The binder, a nanobody, covers a patch of its target, a protein known here as Surface antigen. The patch takes in a short helix, the proline-rich loop and strand that follow it, tyrosines from other strands, and the end of the chain.

Target sequence: MTLRVFAAAGLALALAGCTTIAPQQQNAVEARWAGQPAGVFFAQFGPPTADVQSGGNTLYSWKGGYRNRKVPATYAKKPDGSRGKQTSPARTDYLSCSVQLTVSSDYVIRSVRLVGDRRQPGGPSWCEEVLAGAKAS

Starting nanobody: EVQLQESGGGLVQAGGSLRLSCAASGSLSGNYVMGWYRQAPGKQREVVAVINIRGITIYVDSVKGRFTISRDNAKNTVYLQMNSLKPEDTAVYYCNVTPIRPPAKQEWGKGTLVTVSS

The two are predicted to dock like this:
């Protein structure tokens, strides 16, 4: 009977190499604004609507990007190029963007949660559009 | 209420320097950010530099290394030292106060014109 002893040193190197994972960004607004000073955000987009202390952080609520957008009716097109049946009615979209910022005691944005947003076909969400302003680097 | 008064704008040759001042008067308390914004003709207003009550400063990339924001807490005054000025820096420069504790409202100065000639 031959006893085999396996050295653990190679396993530790493999685990260190395999387990280094950067935090995932949850949304494009967070990707743009995390690590930025909260003051730049609020100075650019307006002050927060609410704040709550949470451990060593402050949770700021922000709401803005108010827009009433009229969307015309759409119609099918017949093979001869003329207008067919209406495929969707005219409507008004009532847009806003609501986010929560988790901000450190030294006023750095740690995370951004999208609380209220609107998808836009083929483009950025409403929050992504509204909060796309210049950032300090 | 807070009132903001800018000064120090003017006409300067490219490569020159200007120093803007913004004095805040009235009641100003709590946590807030002061800063400088600019608006060129036909463009949206953009942030240039901000400074918080702890002295942390942030600059837009296009002015980094050329502009310096500073504050005098005793006078409630912020300064923008603008060096190595370029024609692209031509704009109306606005002072702003942004309180960060709700309920809050931004306050704006009337602006001071900076013109950088080639």
């Amino acid at each position: 009977m031959t006893l085999r002893v396996f050295a653990a040193a190679g396993l530790a190197l493999a685990l260190a190499g395999c387990t280094t994972i950067a935090p995932q960004q949850q949304n494009a607004v967070e990707a743009r604004w995390a690590g930025q000073p909260a003051g730049v955000f609020f100075a650019q987009f307006g002050p927060p609507t609410a704040d709550v202390q949470s451990g060593g952080n402050t949770l700021y609520s922000w709401k803005g990007g108010y827009r009433n957008r009229k969307v015309p009716a759409t119609y099918a097109k017949k093979p001869d190029g003329s207008r067919g049946k209406q495929t969707s009615p005219a409507r008004t979209d009532y847009l806003s963007c609501s986010v929560q910022l988790t901000v450190s005691s030294d006023y750095v944005i740690r995370s951004v949660r999208l609380v209220g947003d609107r998808r836009q076909p083929g483009g950025p969400s409403w929050c992504e559009e509204v909060l796309a302003g210049a950032k300090a680097s | 209420e807070v009132q903001l008064q800018e000064s120090g704008g003017g006409l300067v040759q490219a490569g020159g320097s200007l120093r803007l001042s913004c004095a805040a008067s009235g009641s100003l308390s709590g946590n807030y950010v002061m800063g400088w914004y600019r608006q060129a003709p036909g463009k949206q207003r953009e942030v240039v530099a901000v400074i918080n009550i702890r002295g942390i400063t942030i600059y837009v990339d296009s002015v980094k290394g050329r502009f310096t924001i500073s504050r005098d807490n005793a006078k409630n005054t912020v300064y923008l030292q603008m060096n190595s000025l370029k024609p692209e820096d031509t704009a109306v420069y606005y002072c702003n106060v942004t309180p960060i504790r709700p309920p809050a409202k931004q306050e704006w100065g009337k602006g001071t014109l900076v013109t950088v000639s080639s």

The structures and all effects on binding come from computer prediction, not from measurement. Residues are numbered sequentially along each chain, not by an antibody scheme. Every substitution is in the binder, and each round is made on, and compared with, the running best.

## Round 1: I100→Q

The binder's I100, in CDR3, rests against the target's F42 and Y107. Pick the right word for the I100→Q variant's predicted binding: stronger or weaker?

Result: Weaker. The variant cannot be placed reliably on the target. A polar amide probably suits these aromatic neighbours less well than a hydrocarbon side chain does. I100 stays.

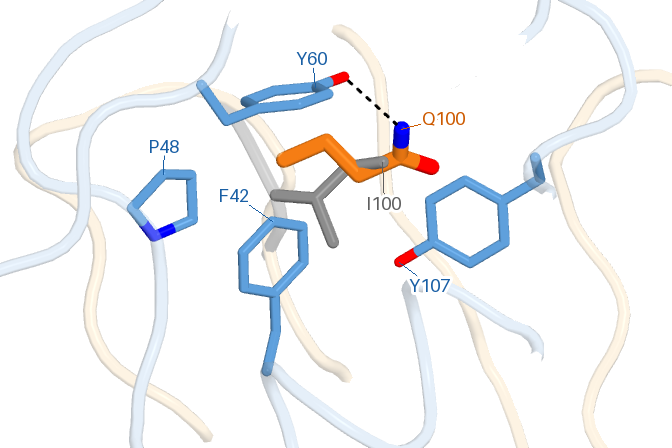
I100→Q beside the target's F42, P48, Y60 and Y107, with the old side chain gray, the new one orange and target residues blue. In every panel, a dashed line is a polar contact in that particular model; a bond that most other predictions lack is treated as absent in the text.

## Round 2: I100→M + P102→Q

Further along CDR3 from I100, the binder's P102 lies across the target's P48, T49, A50 and D51. If we swap in I100→M + P102→Q, does the modelled binder hold onto the target any differently?

Result: Yes, it loses hold, and its position becomes uncertain. Both new side chains are more flexible than the old, which may loosen the loop, but neither can be blamed individually. Both are dropped.

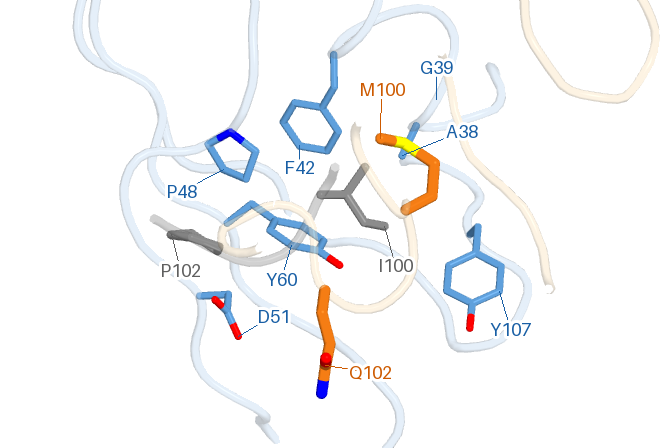
I100→M + P102→Q, with target residues including F42, P48, D51 and Y107.

## Round 3: I100→W + R101→N

While I100 meets the target's F42 and Y107, the binder's R101 only grazes the target's D51. What is the expected affinity change for I100→W + R101→N?

Result: A decrease, with no dependable bound structure. Tryptophan may be too bulky, or the loss of a positive charge near the acidic D51 may matter. The starting design remains the running best.

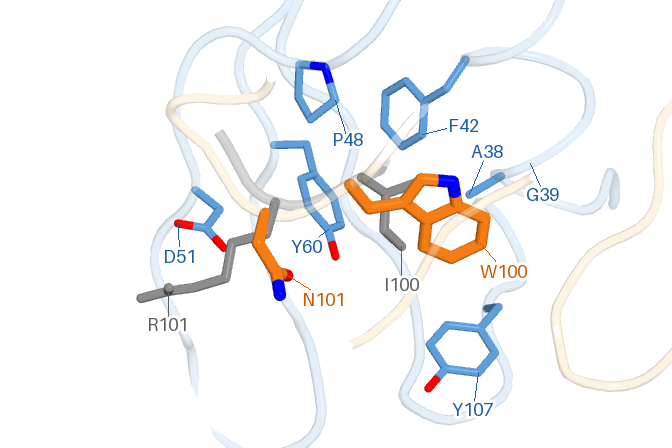
I100→W + R101→N, with target residues including F42, D51, Y60 and Y107.

## Round 4: N31→H + Y59→N

The binder's N31, in CDR1, lies against the target's Y107 and hydrogen-bonds to it. Its Y59, by CDR2, brushes the target's A136 and S137. Does N31→H + Y59→N favour predicted binding or disfavour it?

Result: Favours it. H31 keeps both interactions with Y107, while N59 makes no consistent contact. The histidine ring may sit better against the tyrosine, but the credit belongs to the pair. Both enter the running best.

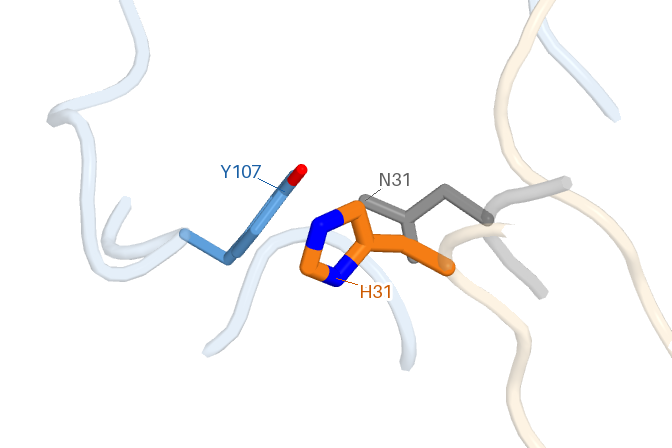
N31→H beside the target's Y107.

## Round 5: T98→A

The binder's T98, near the base of CDR3, sits against F42 and A43 of the target's helix. Is the T98→A variant predicted to bind more strongly or more weakly?

Result: Much more weakly, and it finds no convincing place on the target. Alanine lacks threonine's methyl and hydroxyl groups, so it probably leaves a gap against the helix. T98 stays.

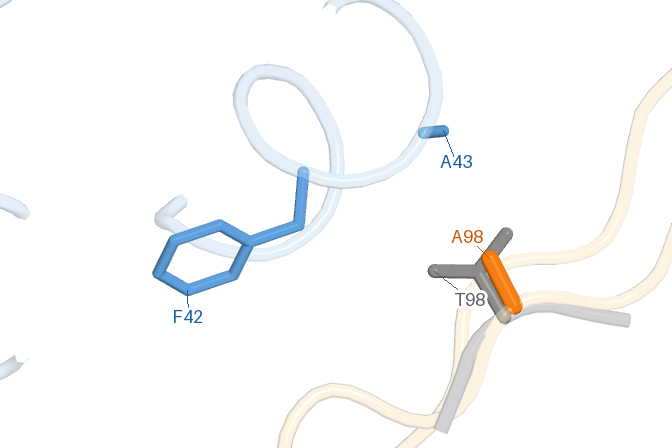
T98→A beside the target's F42 and A43.

## Round 6: I56→T

The binder's I56, in CDR2, makes only glancing contact with the target's P37. With I56→T swapped in, is the binder expected to hold on any differently?

Result: Not really; about the same as before. T56 has no lasting contact with the target, and there was probably little to lose at this edge of the interface. The running best keeps I56.

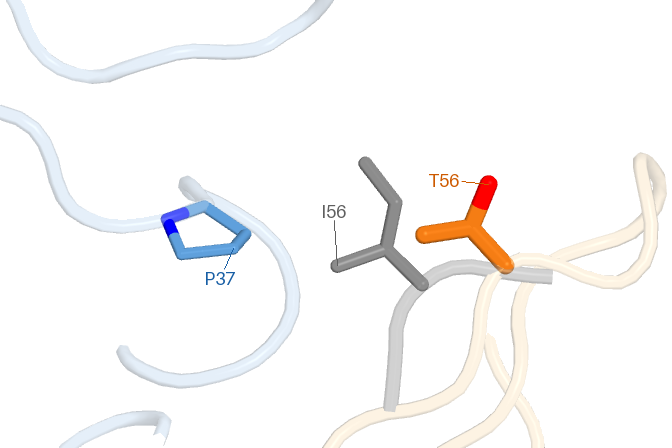
I56→T near the target's P37.

## Round 7: T98→I

Back to the binder's T98, against the target's F42 and A43. What affinity change is expected for T98→I?

Result: A decrease. I98 touches A43 and the target's P47 but no longer F42. Isoleucine is branched like threonine, yet larger and without a hydroxyl, so size or polarity may spoil the fit. T98 is retained.

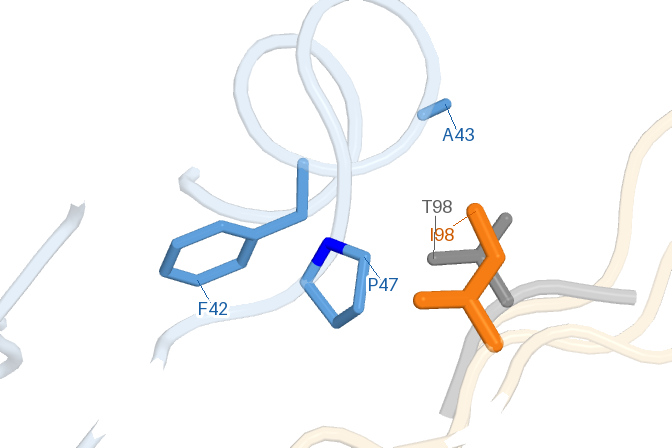
T98→I with the target's F42, A43 and P47.

## Round 8: P102→I

The binder's P102 spans the target's stretch from P48 to D51. Does P102→I favour or disfavour binding in the prediction?

Result: Disfavours it heavily, leaving the binding position unresolved. Isoleucine is also nonpolar, so the likely loss is proline's compact ring, which both restrains the backbone and lies close against the target. P102 stays.

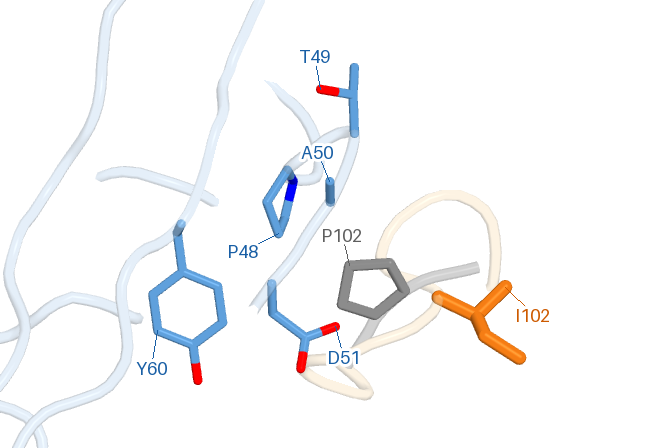
P102→I with the target's P48, T49, A50, D51 and Y60.

## Round 9: T98→Y

Again the binder's T98 is in play, beside the target's F42 and A43. Choose the word for predicted binding with T98→Y: stronger or weaker?

Result: Weaker, by a large margin, with no trustworthy placement. Tyrosine has a hydroxyl, but its ring probably crowds the helix. With smaller and larger replacements both losing, this looks like a close fit for threonine, which stays.

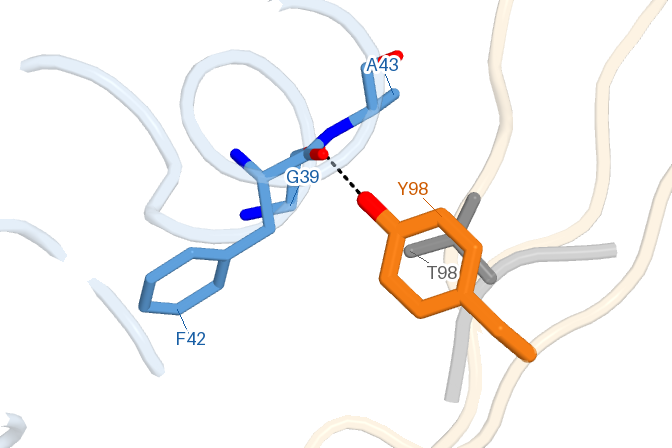
T98→Y with the target's G39, F42 and A43.

## Round 10: H31→E

The binder's H31 leans on the target's Y107 and shares a hydrogen bond with it. If we swap in H31→E, does the predicted hold on the target change?

Result: Yes, it holds on better. E31 still lies against Y107 but without the hydrogen bond, and the binder's I56 settles against the target's P37. That bond is evidently dispensable, though the contacts do not clearly explain the gain. E31 joins the running best.

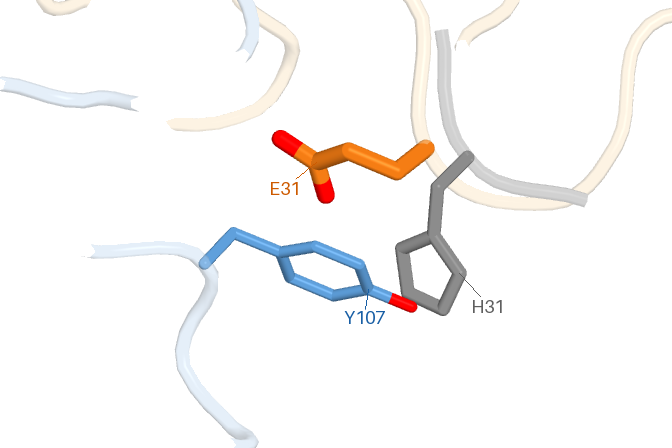
H31→E beside the target's Y107.

## Round 11: P102→M + A104→G

In CDR3, the binder's P102 covers the target's P48 to D51, and its A104 touches the target's P47. What is the expected affinity change for P102→M + A104→G?

Result: A large decrease, and no reliable complex emerges. Losing proline and gaining glycine probably makes the loop floppier, and glycine has no methyl to offer P47. Their separate shares are unknown, and neither is kept.

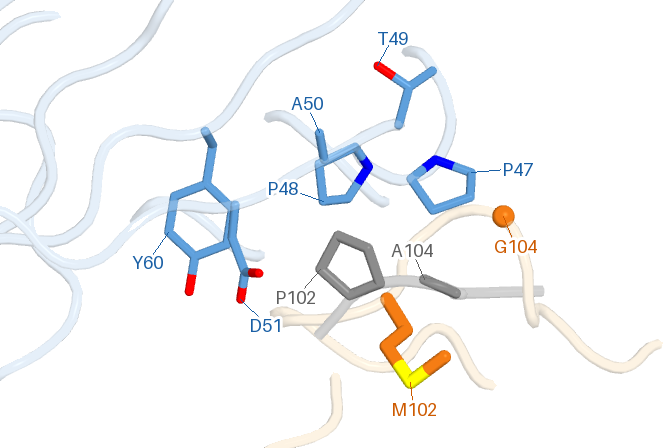
P102→M + A104→G laid onto the earlier design's pose, with the target's P47 to D51 and Y60.

## Round 12: I58→D

The binder's I58, in CDR2, nestles between the target's V40 and its tail residues A134, K135 and A136. Is I58→D predicted to favour binding or disfavour it?

Result: To disfavour it. D58 keeps V40, which the binder's V50 now also touches, but lets go of the tail. Despite the nearby lysine, a short charged side chain seems a poor match for this largely nonpolar spot. I58 stays.

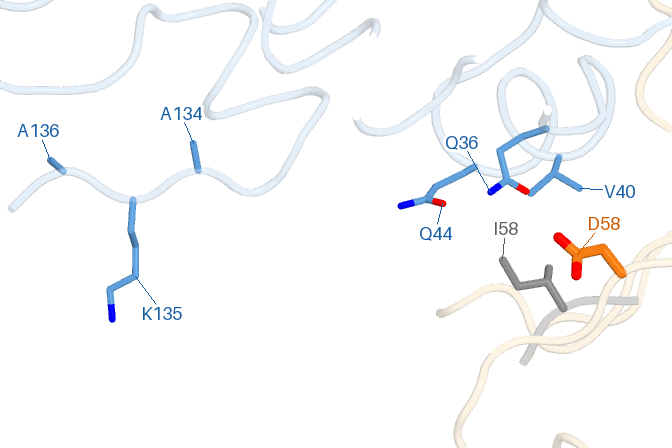
I58→D, with target residues including V40, A134, K135 and A136.

## Round 13: E31→W

The binder's E31 rests on the target's Y107. Which word fits the E31→W variant's predicted binding: stronger or weaker?

Result: Weaker, and greatly so. W31 still meets Y107, but contacts shift elsewhere. The binder's V33 and V50 leave the target's A43, while its Y37 touches A43 and its Q106 hydrogen-bonds to that residue's backbone. At the target's P37, the binder's I58 replaces I56. The bulky indole may nudge the whole binder into a poorer fit. E31 stays.

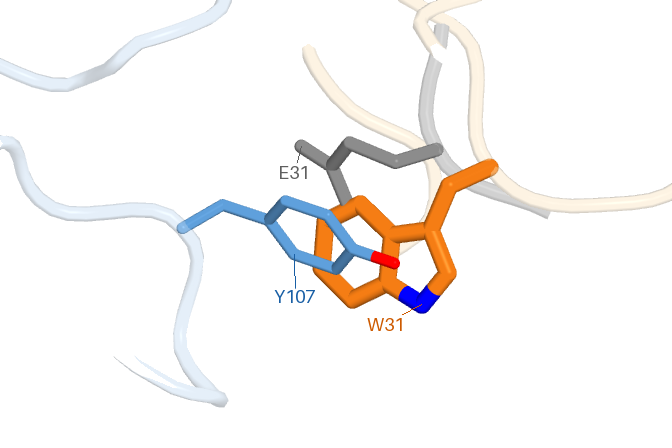
E31→W beside the target's Y107.

## Round 14: I100→F

The binder's I100 still sits against the target's F42 and Y107. Swap in I100→F: does the modelled binder hold on any differently?

Result: Yes, it holds on better. F100 keeps those partners and also reaches the target's A38, G39 and Y60, suggesting that its flat ring fills an aromatic hollow more completely. The binder's Y37, V47 and R54 gain contact with the target's A43, Q44 and Y107 respectively, while its V33 and V50 leave A43 and its I56 leaves the target's P37. F100 enters the running best.

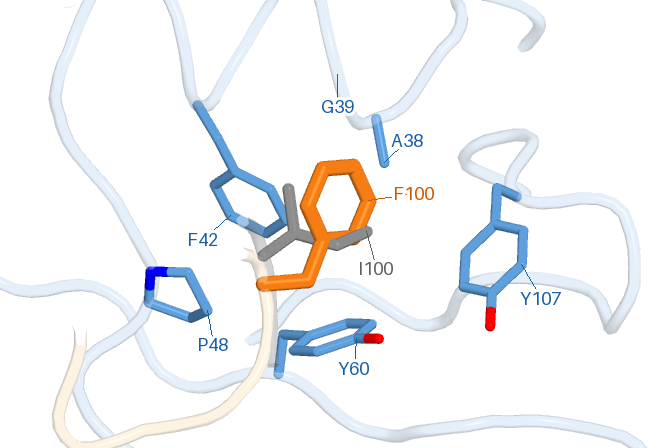
I100→F, with target residues including A38, G39, F42, Y60 and Y107.

## Round 15: E31→N + F100→I

The binder's E31 touches the target's Y107, and its F100 sits among the target's A38, G39, F42, Y60 and Y107. What affinity change is expected when E31→N + F100→I restores the starting residues here?

Result: A large decrease. N31 regains the hydrogen bond to Y107, but I100 reaches only F42 and Y107, and the binder's R54 loses Y107. The emptier hollow probably contributes, in line with round 14, and position 31 may too. E31 and F100 stay.

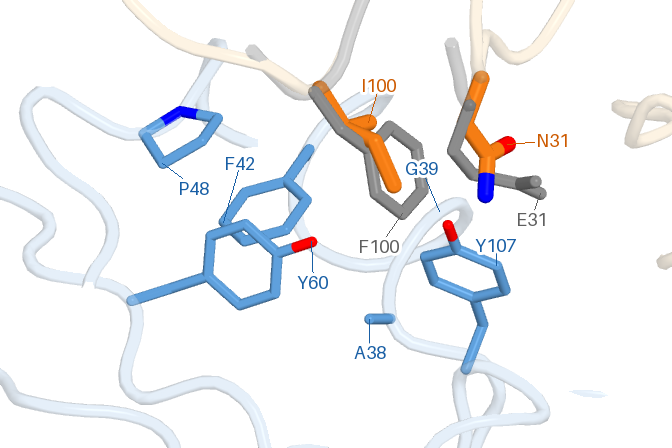
E31→N + F100→I, with target residues including A38, G39, F42, Y60 and Y107.

## Round 16: F100→V + P102→D

The binder's F100 occupies the hollow by the target's F42, Y60 and Y107, and its P102 covers the target's P48 to D51. Does F100→V + P102→D favour predicted binding or disfavour it?

Result: Disfavours it sharply, with no credible bound arrangement. Valine probably underfills the hollow, while aspartate removes proline's rigidity and may repel D51. Either could be responsible, and neither is kept.

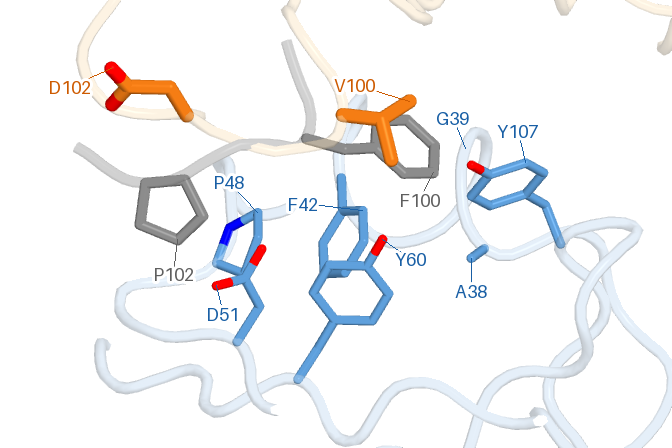
F100→V + P102→D laid onto the earlier design's pose, with target residues including F42, P48, D51, Y60 and Y107.

## What this target wants

The best design overall comes from round 14 and carries N31→E + Y59→N + I100→F. It is predicted to bind far better than the start, with a confidently modelled interface.

Final nanobody: EVQLQESGGGLVQAGGSLRLSCAASGSLSGEYVMGWYRQAPGKQREVVAVINIRGITINVDSVKGRFTISRDNAKNTVYLQMNSLKPEDTAVYYCNVTPFRPPAKQEWGKGTLVTVSS

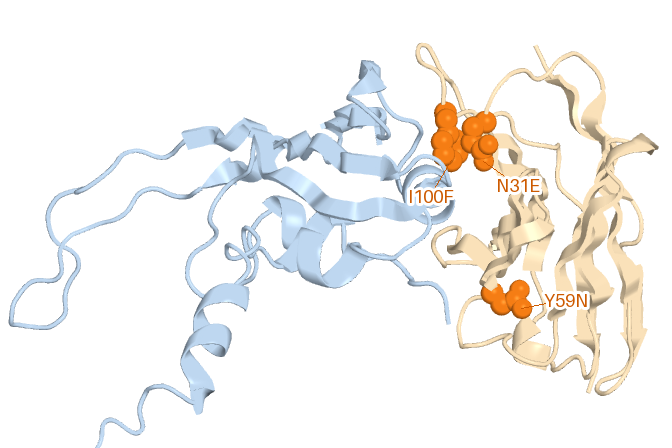
The whole final complex, with the target pale blue, the binder pale orange and side chains that differ from the start as orange spheres.

The predictions favour an interface carried mainly by the binder's CDR3: threonine at 98 against the target's F42, A43 and P47, phenylalanine at 100 in the aromatic hollow, and proline at 102 over the target's P48 to D51. In the final model, the binder's R101 also forms a salt bridge with D51, and its A104 and Q106 rest on P47, though none of these is tested alone.

Outside CDR3, they favour glutamate at binder position 31, beside the target's Y107, and nonpolar isoleucine at 58, against the target's P37, V40 and A136. The binder's N59 ends up hydrogen-bonded through its backbone to the target's S137, but the value of its side chain is unknown. Binder position 56 tolerates threonine.

In the binder, the predictions argue against smaller or bulkier residues at 98, glutamine at 100, replacing the proline at 102, aspartate at 58 and tryptophan at 31.